Scientist: The target is the 50S ribosomal protein L7ae from Bacillota: MQNVESGQNKETAKQTADRSSENKIRAYLGFSLRNKTLTLGTDGIEALKKGVRLLIADETIGATAKKRLIACAAEMKCPLYLYRGNIGVFISRPAVKAAALKDKNLADALEKTVRANEQWKLYSGGEI

The starting nanobody, numbered sequentially, is: QVQLQESGGGLVQAGDSLRLSCTTSGSTLDDYSMGWFRQAPGEEREFGASILIPGYTKYADSVKGRFTISRDNAKNTVYLQMNSLKAEDTAVYYCAALELPGIDFEGNKKYWGQGTQVTVSS

Modelled complex:
């Protein structure tokens, strides 16, 4: 019988999975930024002509910016995921609210990770 | 916490190939950057190869072009394919795991396997 009464932080299975997910997201976005395959911000993303593999944004990004990202996702035929928090925190750039991944391996790894995470949702209506 | 077990070492002739395996347990392989290090008698443990995150590998200059690191997440196994072996490759080979978001094996806490001996005779 395991009954933890000490007030020590005992992590639940959900909390462990959430931390593992966040560690992976930080690794993938950080590496994409370092590798220069991460484009930040709605203006920069719209300037891309091709090669966008995955779009991510804060769920709370402004309505105009969201419409622009939805149009970009449709044009690139790539998924758009919305995060309930601020994506910029993962790369220590809290002003960033939208990003595009251009590397297939990192985009695939990130999508697999966020698909299983309840803090992220796939924008329905975007083509994959 | 992750546990690592190497296998596949042995005695081979120069020019031969050998494949090492590192099986993980206690954790899911995709939570880690994975690497292979080696230690020859009387030497310090040195970096050989790593697979840091999906699609990204690094190699020491001494093994580049001859060694290939790969991973199979479904089998929780990392491989080191060693081709064109030389006497200089004689060493104990260690598997290492670094918990993400860590991707720099220098200065970060790593988990190590017990090692497997590779001996390359002339």

Colleague: All structures and binding effects here are computed and would need experimental confirmation.

Scientist: Suppose someone swapped in G55N in the nanobody's CDR2. Would that be an upgrade for binding?

Colleague: No, the prediction is more of a wash. Glycine only grazes the target's N105, and asparagine's added amide does no more. The starting design stays.

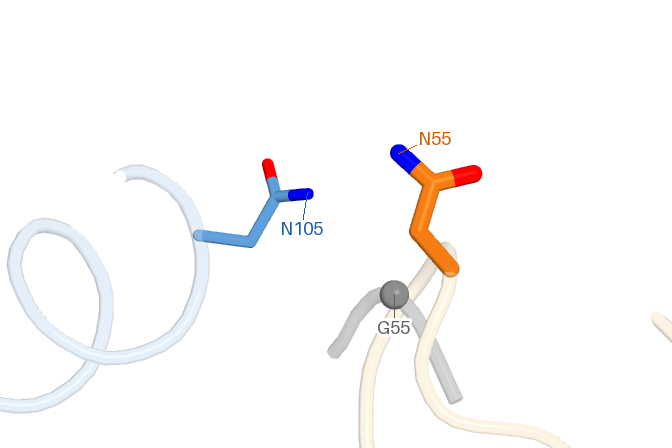
G55N beside target N105, with the old side chain gray, the new one orange and target residues blue. The close-ups each come from a single predicted structure, whose polar contacts are dashed; a bond that most other predictions lack is treated as absent in the text.

Scientist: True or false: D30N+Y56F, in CDR1 and CDR2, strengthens binding.

Colleague: False; predicted binding gets far weaker, with no reliable pose. The substitutions remove the charge that pairs D30 with target K24 and the hydroxyl of Y56, which hydrogen-bonds to target N35 and D103. Either loss could matter.

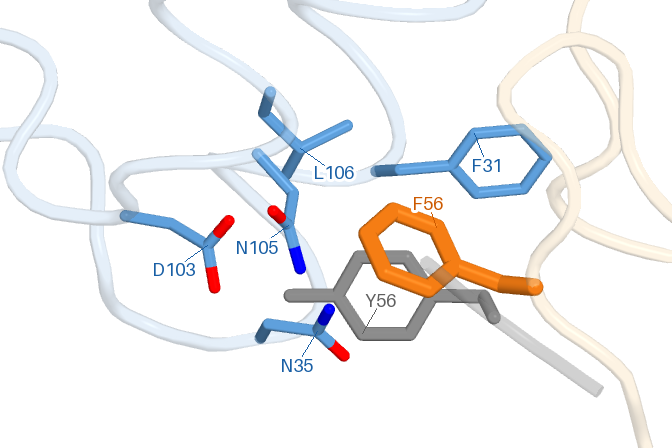
Y56F near target F31, N35, D103 and L106.

Scientist: Is Y56F+K109D, in CDR2 and CDR3, deleterious to binding?

Colleague: No; it is predicted to be advantageous, and becomes the best design so far. F56 gives up tyrosine's hydrogen bonds but still rests against target F31 and L106. Binder position 109 makes no lasting contact with either charge, so the contacts don't explain the gain. Y56F is tolerated here, which casts suspicion on D30N in the previous variant.

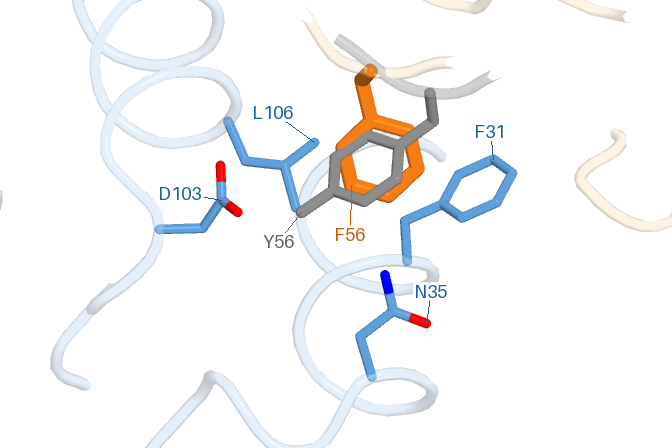
Y56F with target F31, N35, D103 and L106.

Scientist: Does the I53L+G55N variant, both in CDR2, represent an improvement?

Colleague: Yes, a predicted improvement, and both substitutions carry forward. L53 keeps isoleucine's contacts with target N105, L106 and A109 but loses Y28, while position 55 keeps a backbone hydrogen bond to N105. Since G55N alone was neutral earlier, leucine's shape may be what helps, though I53L isn't isolated.

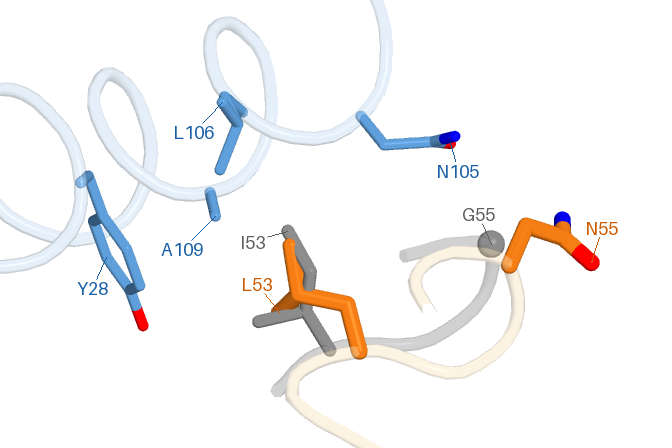
I53L+G55N beside target Y28, N105, L106 and A109.

Scientist: Will the target be bound less tightly after P101R+I103L in CDR3?

Colleague: Yes, far less tightly in the prediction, which finds no dependable pose. P101 sits against target N23 and R26. The binder's I103 lies across target A27, G30, F31 and R34, with a backbone hydrogen bond to R34. Arginine might repel R26 and loosen the loop, or leucine's different branching might fit poorly.

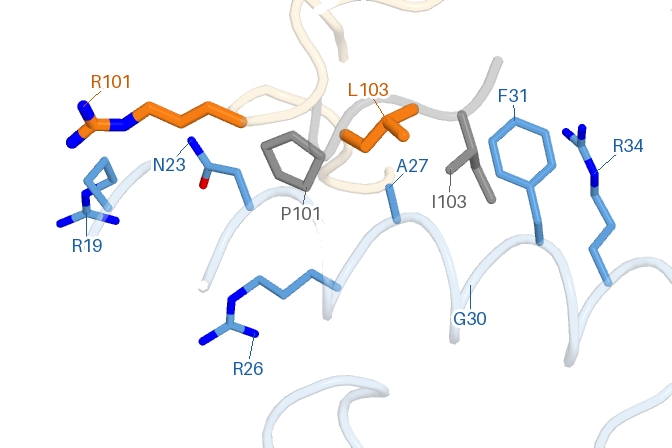
P101R+I103L laid onto the earlier pose, near target N23, R26, A27, G30, F31 and R34.

Scientist: Suppose someone swapped in L52Q+F56M in CDR2. Would that be an upgrade?

Colleague: No, a large predicted downgrade. Both positions still touch target F31, but 52 loses target Y28 and 56 loses target L106. The loop's contacts shift: L53 trades target N105 and A109 for Y28, and N55 swaps its backbone bond for other hydrogen bonds to target D103 and N105. A polar amide and a flexible chain probably cover this hydrophobic patch poorly.

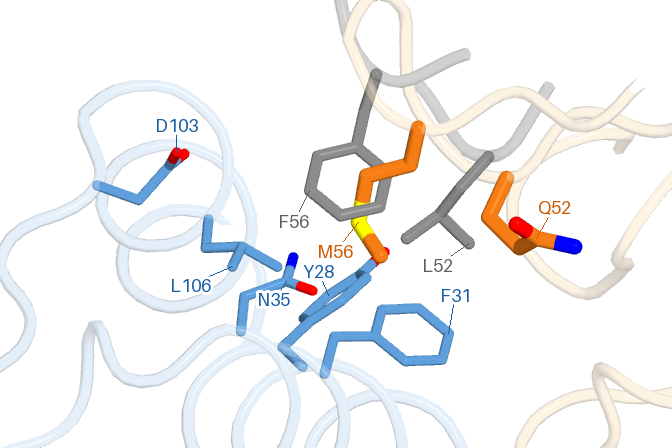
L52Q+F56M near target Y28, F31 and L106.

Scientist: True or false: S33N+I103Q, in CDR1 and CDR3, strengthens binding.

Colleague: False; modelled binding gets much weaker, and the pose is uncertain. S33 only brushes target F31, while the binder's I103 covers that ring and the helix around it. Placing two amides there plausibly costs them their water without offering good hydrogen-bond partners.

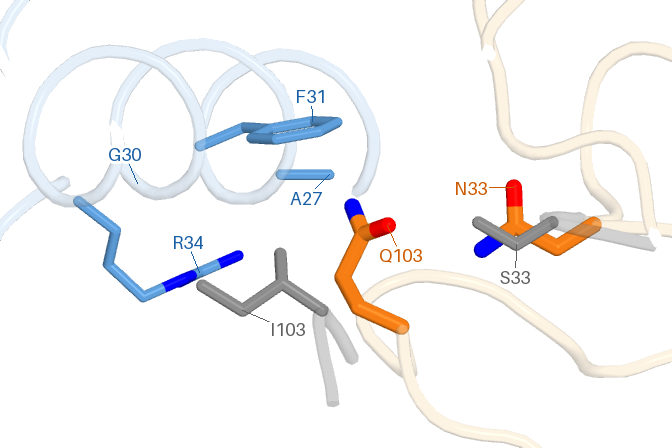
S33N+I103Q by target A27, G30, F31 and R34.

Scientist: Is F56Y+K58Q, in CDR2, deleterious?

Colleague: No, it is predicted to be neutral, and isn't kept. Tyrosine holds on to target F31 and L106 and regains the hydrogen bond to N35. Q58 just reaches target R34, where lysine had no stable contact. The ring at 56 seems to matter more than the hydroxyl.

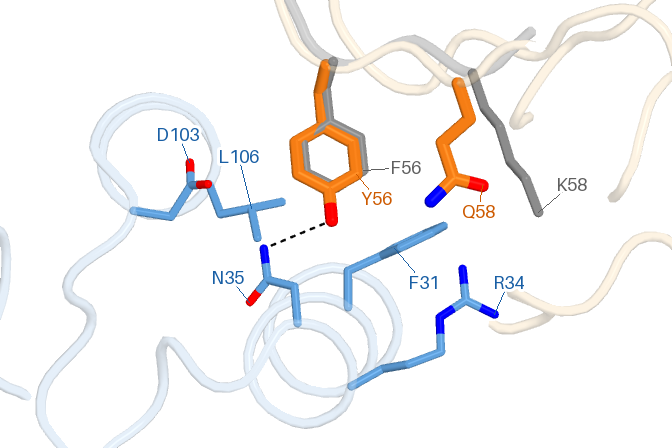
F56Y+K58Q with target F31, R34, N35 and L106.

Scientist: Does the T28D variant, in CDR1, represent an improvement?

Colleague: No; computed binding is neither better nor worse, so threonine stays. Neither side chain holds a contact with the target, leaving the new charge without a partner. Elsewhere L53 picks up target Y28, to no evident benefit.

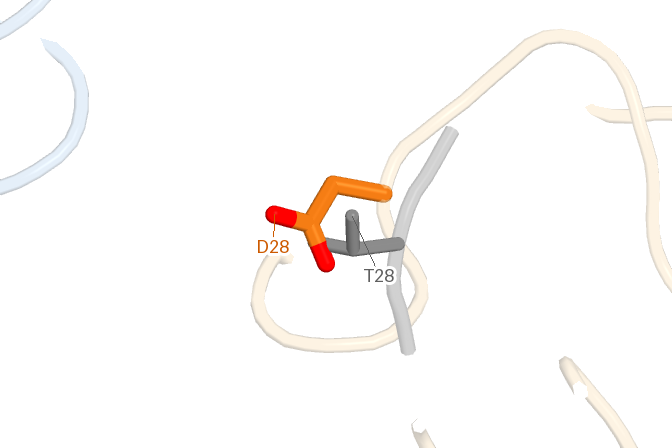
T28D, with no target residue close enough to draw.

Scientist: Will the target be bound less tightly after S33L in CDR1?

Colleague: No, more tightly by prediction, making this the best design so far. Serine hardly reaches target F31, whereas leucine packs against it, probably burying more of the ring. L53 also gains target Y28, but it did so with T28D too, so the new contact at 33 is the likelier explanation.

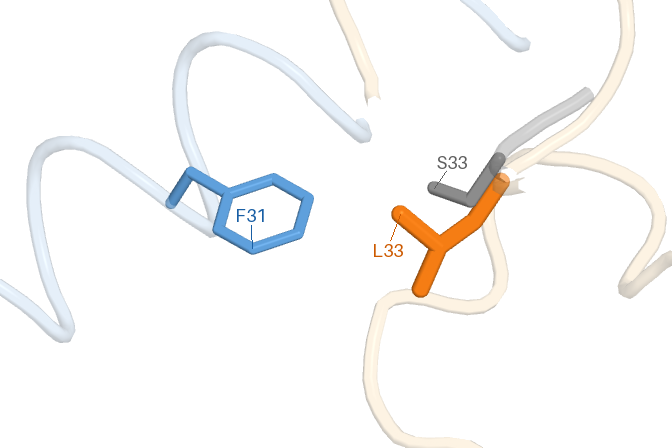
S33L beside target F31.

Scientist: Suppose someone swapped in L52T+L100N, in CDR2 and CDR3. Would that be an upgrade?

Colleague: No, a steep predicted downgrade, without a trustworthy pose. L52 contacts target Y28 and F31. L100 lies along target N23, K24 and A27, with a backbone hydrogen bond to N23. More polar replacements likely weaken both patches, though their shares can't be separated.

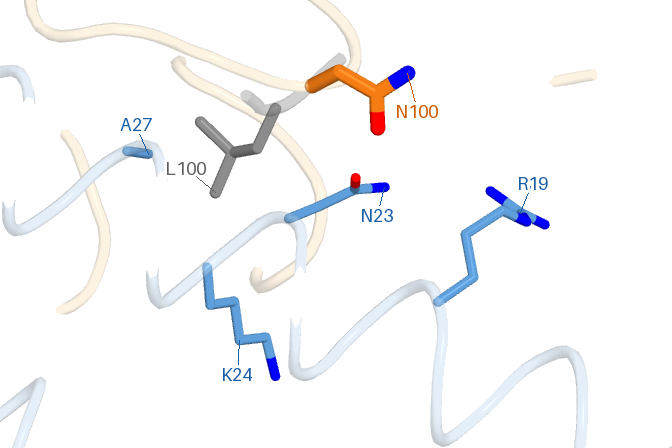
L100N laid onto the earlier pose, near target N23, K24 and A27.

Scientist: True or false: L53T+I103V, in CDR2 and CDR3, strengthens binding.

Colleague: False; it is expected to get far weaker. Valine keeps all of isoleucine's contacts, but T53 retains only target Y28, losing N105, L106 and A109. N55 now leans on N105, L100 loses its backbone bond to target N23, and K58 approaches the like-charged target R34. Lost packing at 53 looks the likelier cause, though valine may contribute.

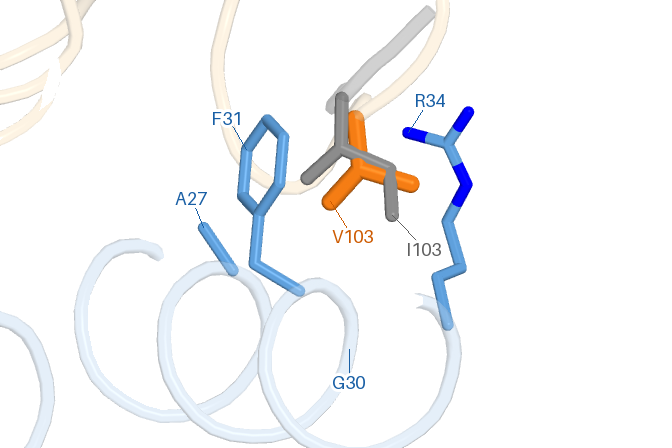
I103V against target A27, G30, F31 and R34.

Scientist: Is L100I+D104Q, in CDR3, deleterious?

Colleague: Yes, severely so in the model, and no convincing pose emerges. Isoleucine branches nearer the backbone, which could disturb how position 100 sits on target N23, K24 and A27. D104 only skims target R34, but glutamine removes a negative charge near that arginine. Either could be responsible.

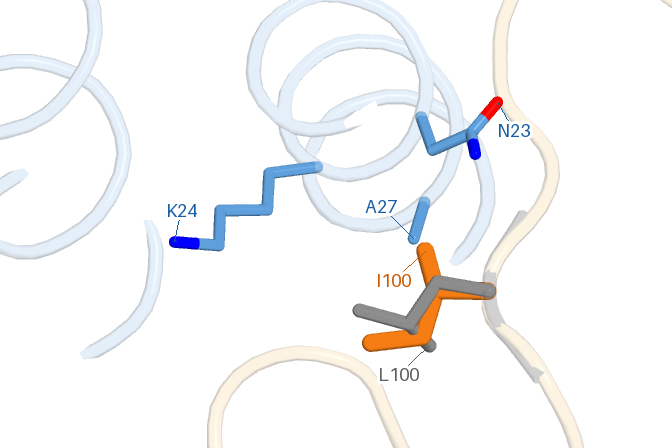
L100I laid onto the earlier pose, beside target N23, K24 and A27.

Scientist: Does the L53F+N55Y variant, in CDR2, represent an improvement?

Colleague: No, a large predicted regression. F53 touches the same target residues as leucine: Y28, N105, L106 and A109. Y55 loses the backbone hydrogen bond to N105 and scarcely touches it. Two added rings may crowd the loop.

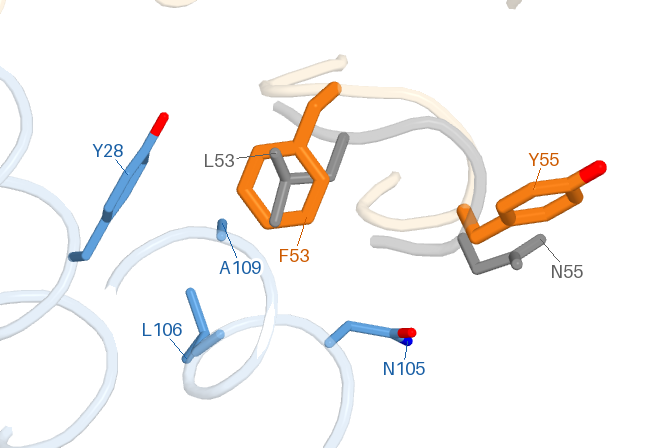
L53F+N55Y near target Y28, N105, L106 and A109.

Scientist: Will the target be bound less tightly after F56W+P101I, in CDR2 and CDR3?

Colleague: Yes, much less tightly in the prediction, with the pose unresolved. Tryptophan may be too bulky for F56's place against target F31 and L106. Isoleucine gives up proline's rigidity beside target N23 and R26. Both variants that replace P101 fare badly, but each carries a second substitution.

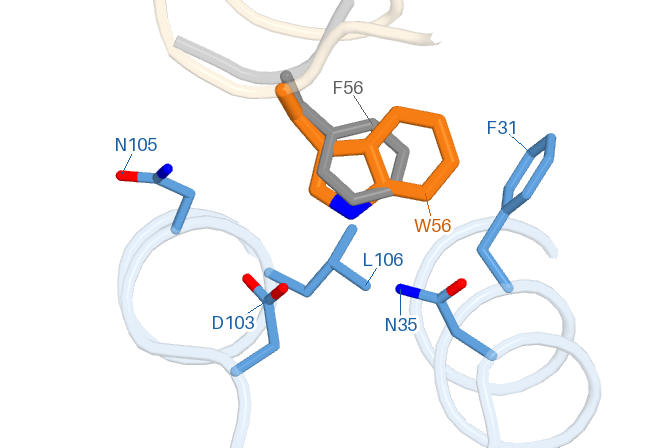
F56W near target F31, N35, D103 and L106.

Scientist: Suppose someone swapped in L52I+E99L, in CDR2 and CDR3. Would that be an upgrade?

Colleague: No, a predicted downgrade. I52 keeps target F31 but loses Y28, and L99 cannot make glutamate's salt bridge with target R19. The binder's D30 regains its salt bridge with target K24, which apparently doesn't compensate.

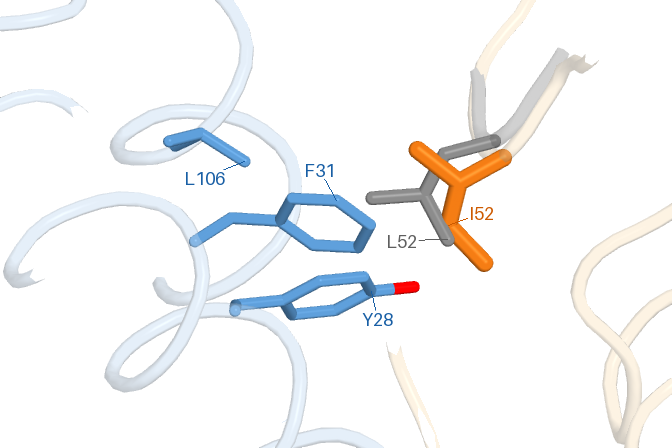
L52I beside target Y28, F31 and L106.

Scientist: True or false: F56S, in CDR2, strengthens binding.

Colleague: False; computed binding gets far weaker. Serine still touches target F31 but loses L106. Its neighbours suffer too: L33 loses target F31, L52 loses target Y28, and N55 loses its backbone bond to target N105. This lone substitution suggests that the ring supports the whole surrounding cluster.

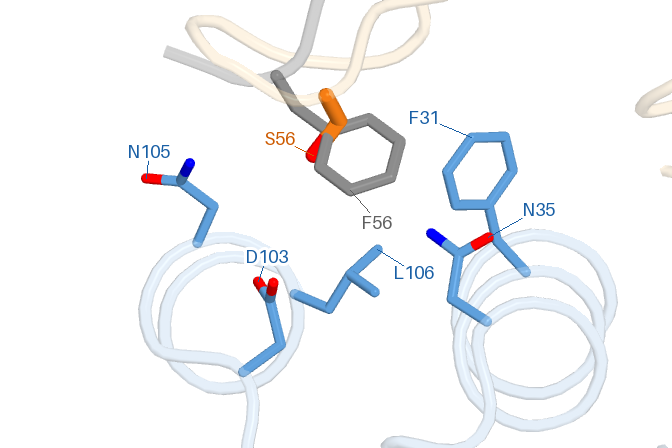
F56S near target F31, N105 and L106.

Scientist: Is D31E+L33D, in CDR1, deleterious?

Colleague: Yes, strongly deleterious in the prediction, with no credible pose. Glutamate lengthens the side chain that hydrogen-bonds to target S20, and aspartate puts a charge where leucine meets target F31. The charge is my main suspect, given how S33L fared, but it isn't isolated.

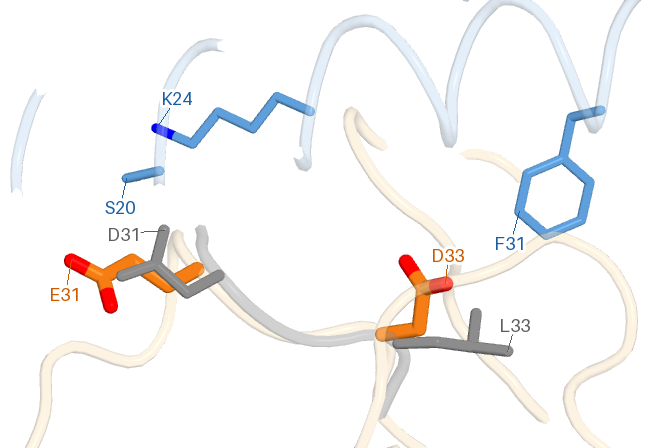
D31E+L33D laid onto the earlier pose, near target S20, K24 and F31.

Scientist: Which design comes out best overall?

Colleague: The one carrying S33L+I53L+G55N+Y56F+K109D, predicted to bind far better than the start, with a confidently modelled interface: QVQLQESGGGLVQAGDSLRLSCTTSGSTLDDYLMGWFRQAPGEEREFGASILLPNFTKYADSVKGRFTISRDNAKNTVYLQMNSLKAEDTAVYYCAALELPGIDFEGNDKYWGQGTQVTVSS

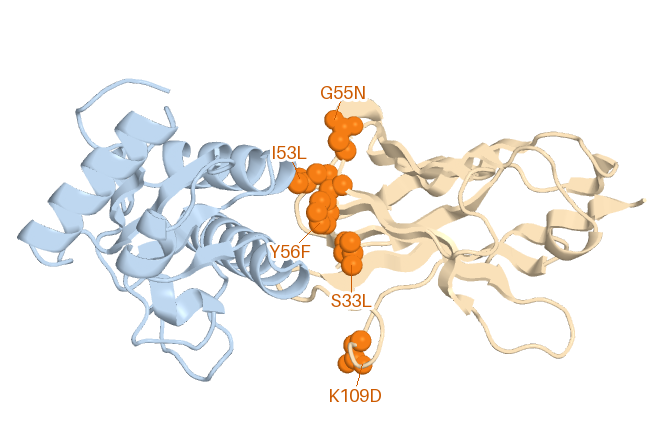
The final complex, with the target pale blue, the binder pale orange and side chains that differ from the start as orange spheres.

Scientist: So what does this target want from a binder?

Colleague: The predictions favor close hydrophobic cover of its helices, centred on target F31, which the binder surrounds with L33, L52, F56 and I103. Single substitutions give the firmest evidence: leucine beats serine at 33, and phenylalanine far outdoes serine at 56, where tyrosine also seems acceptable.

Paired substitutions suggest keeping leucine at 53, against target Y28, N105, L106 and A109, and keeping L100 and P101 along the target helix from N23 to A27. Around this core, the favored design links D31 to target S20 and E99 to target R19, with backbone hydrogen bonds from binder positions 55, 100 and 103.

The predictions discourage polar or charged side chains in the hydrophobic cluster, and bulkier rings in CDR2. Even conservative swaps at binder positions 52, 100 and 103 appear only in weaker variants, so shape probably matters as well as hydrophobicity.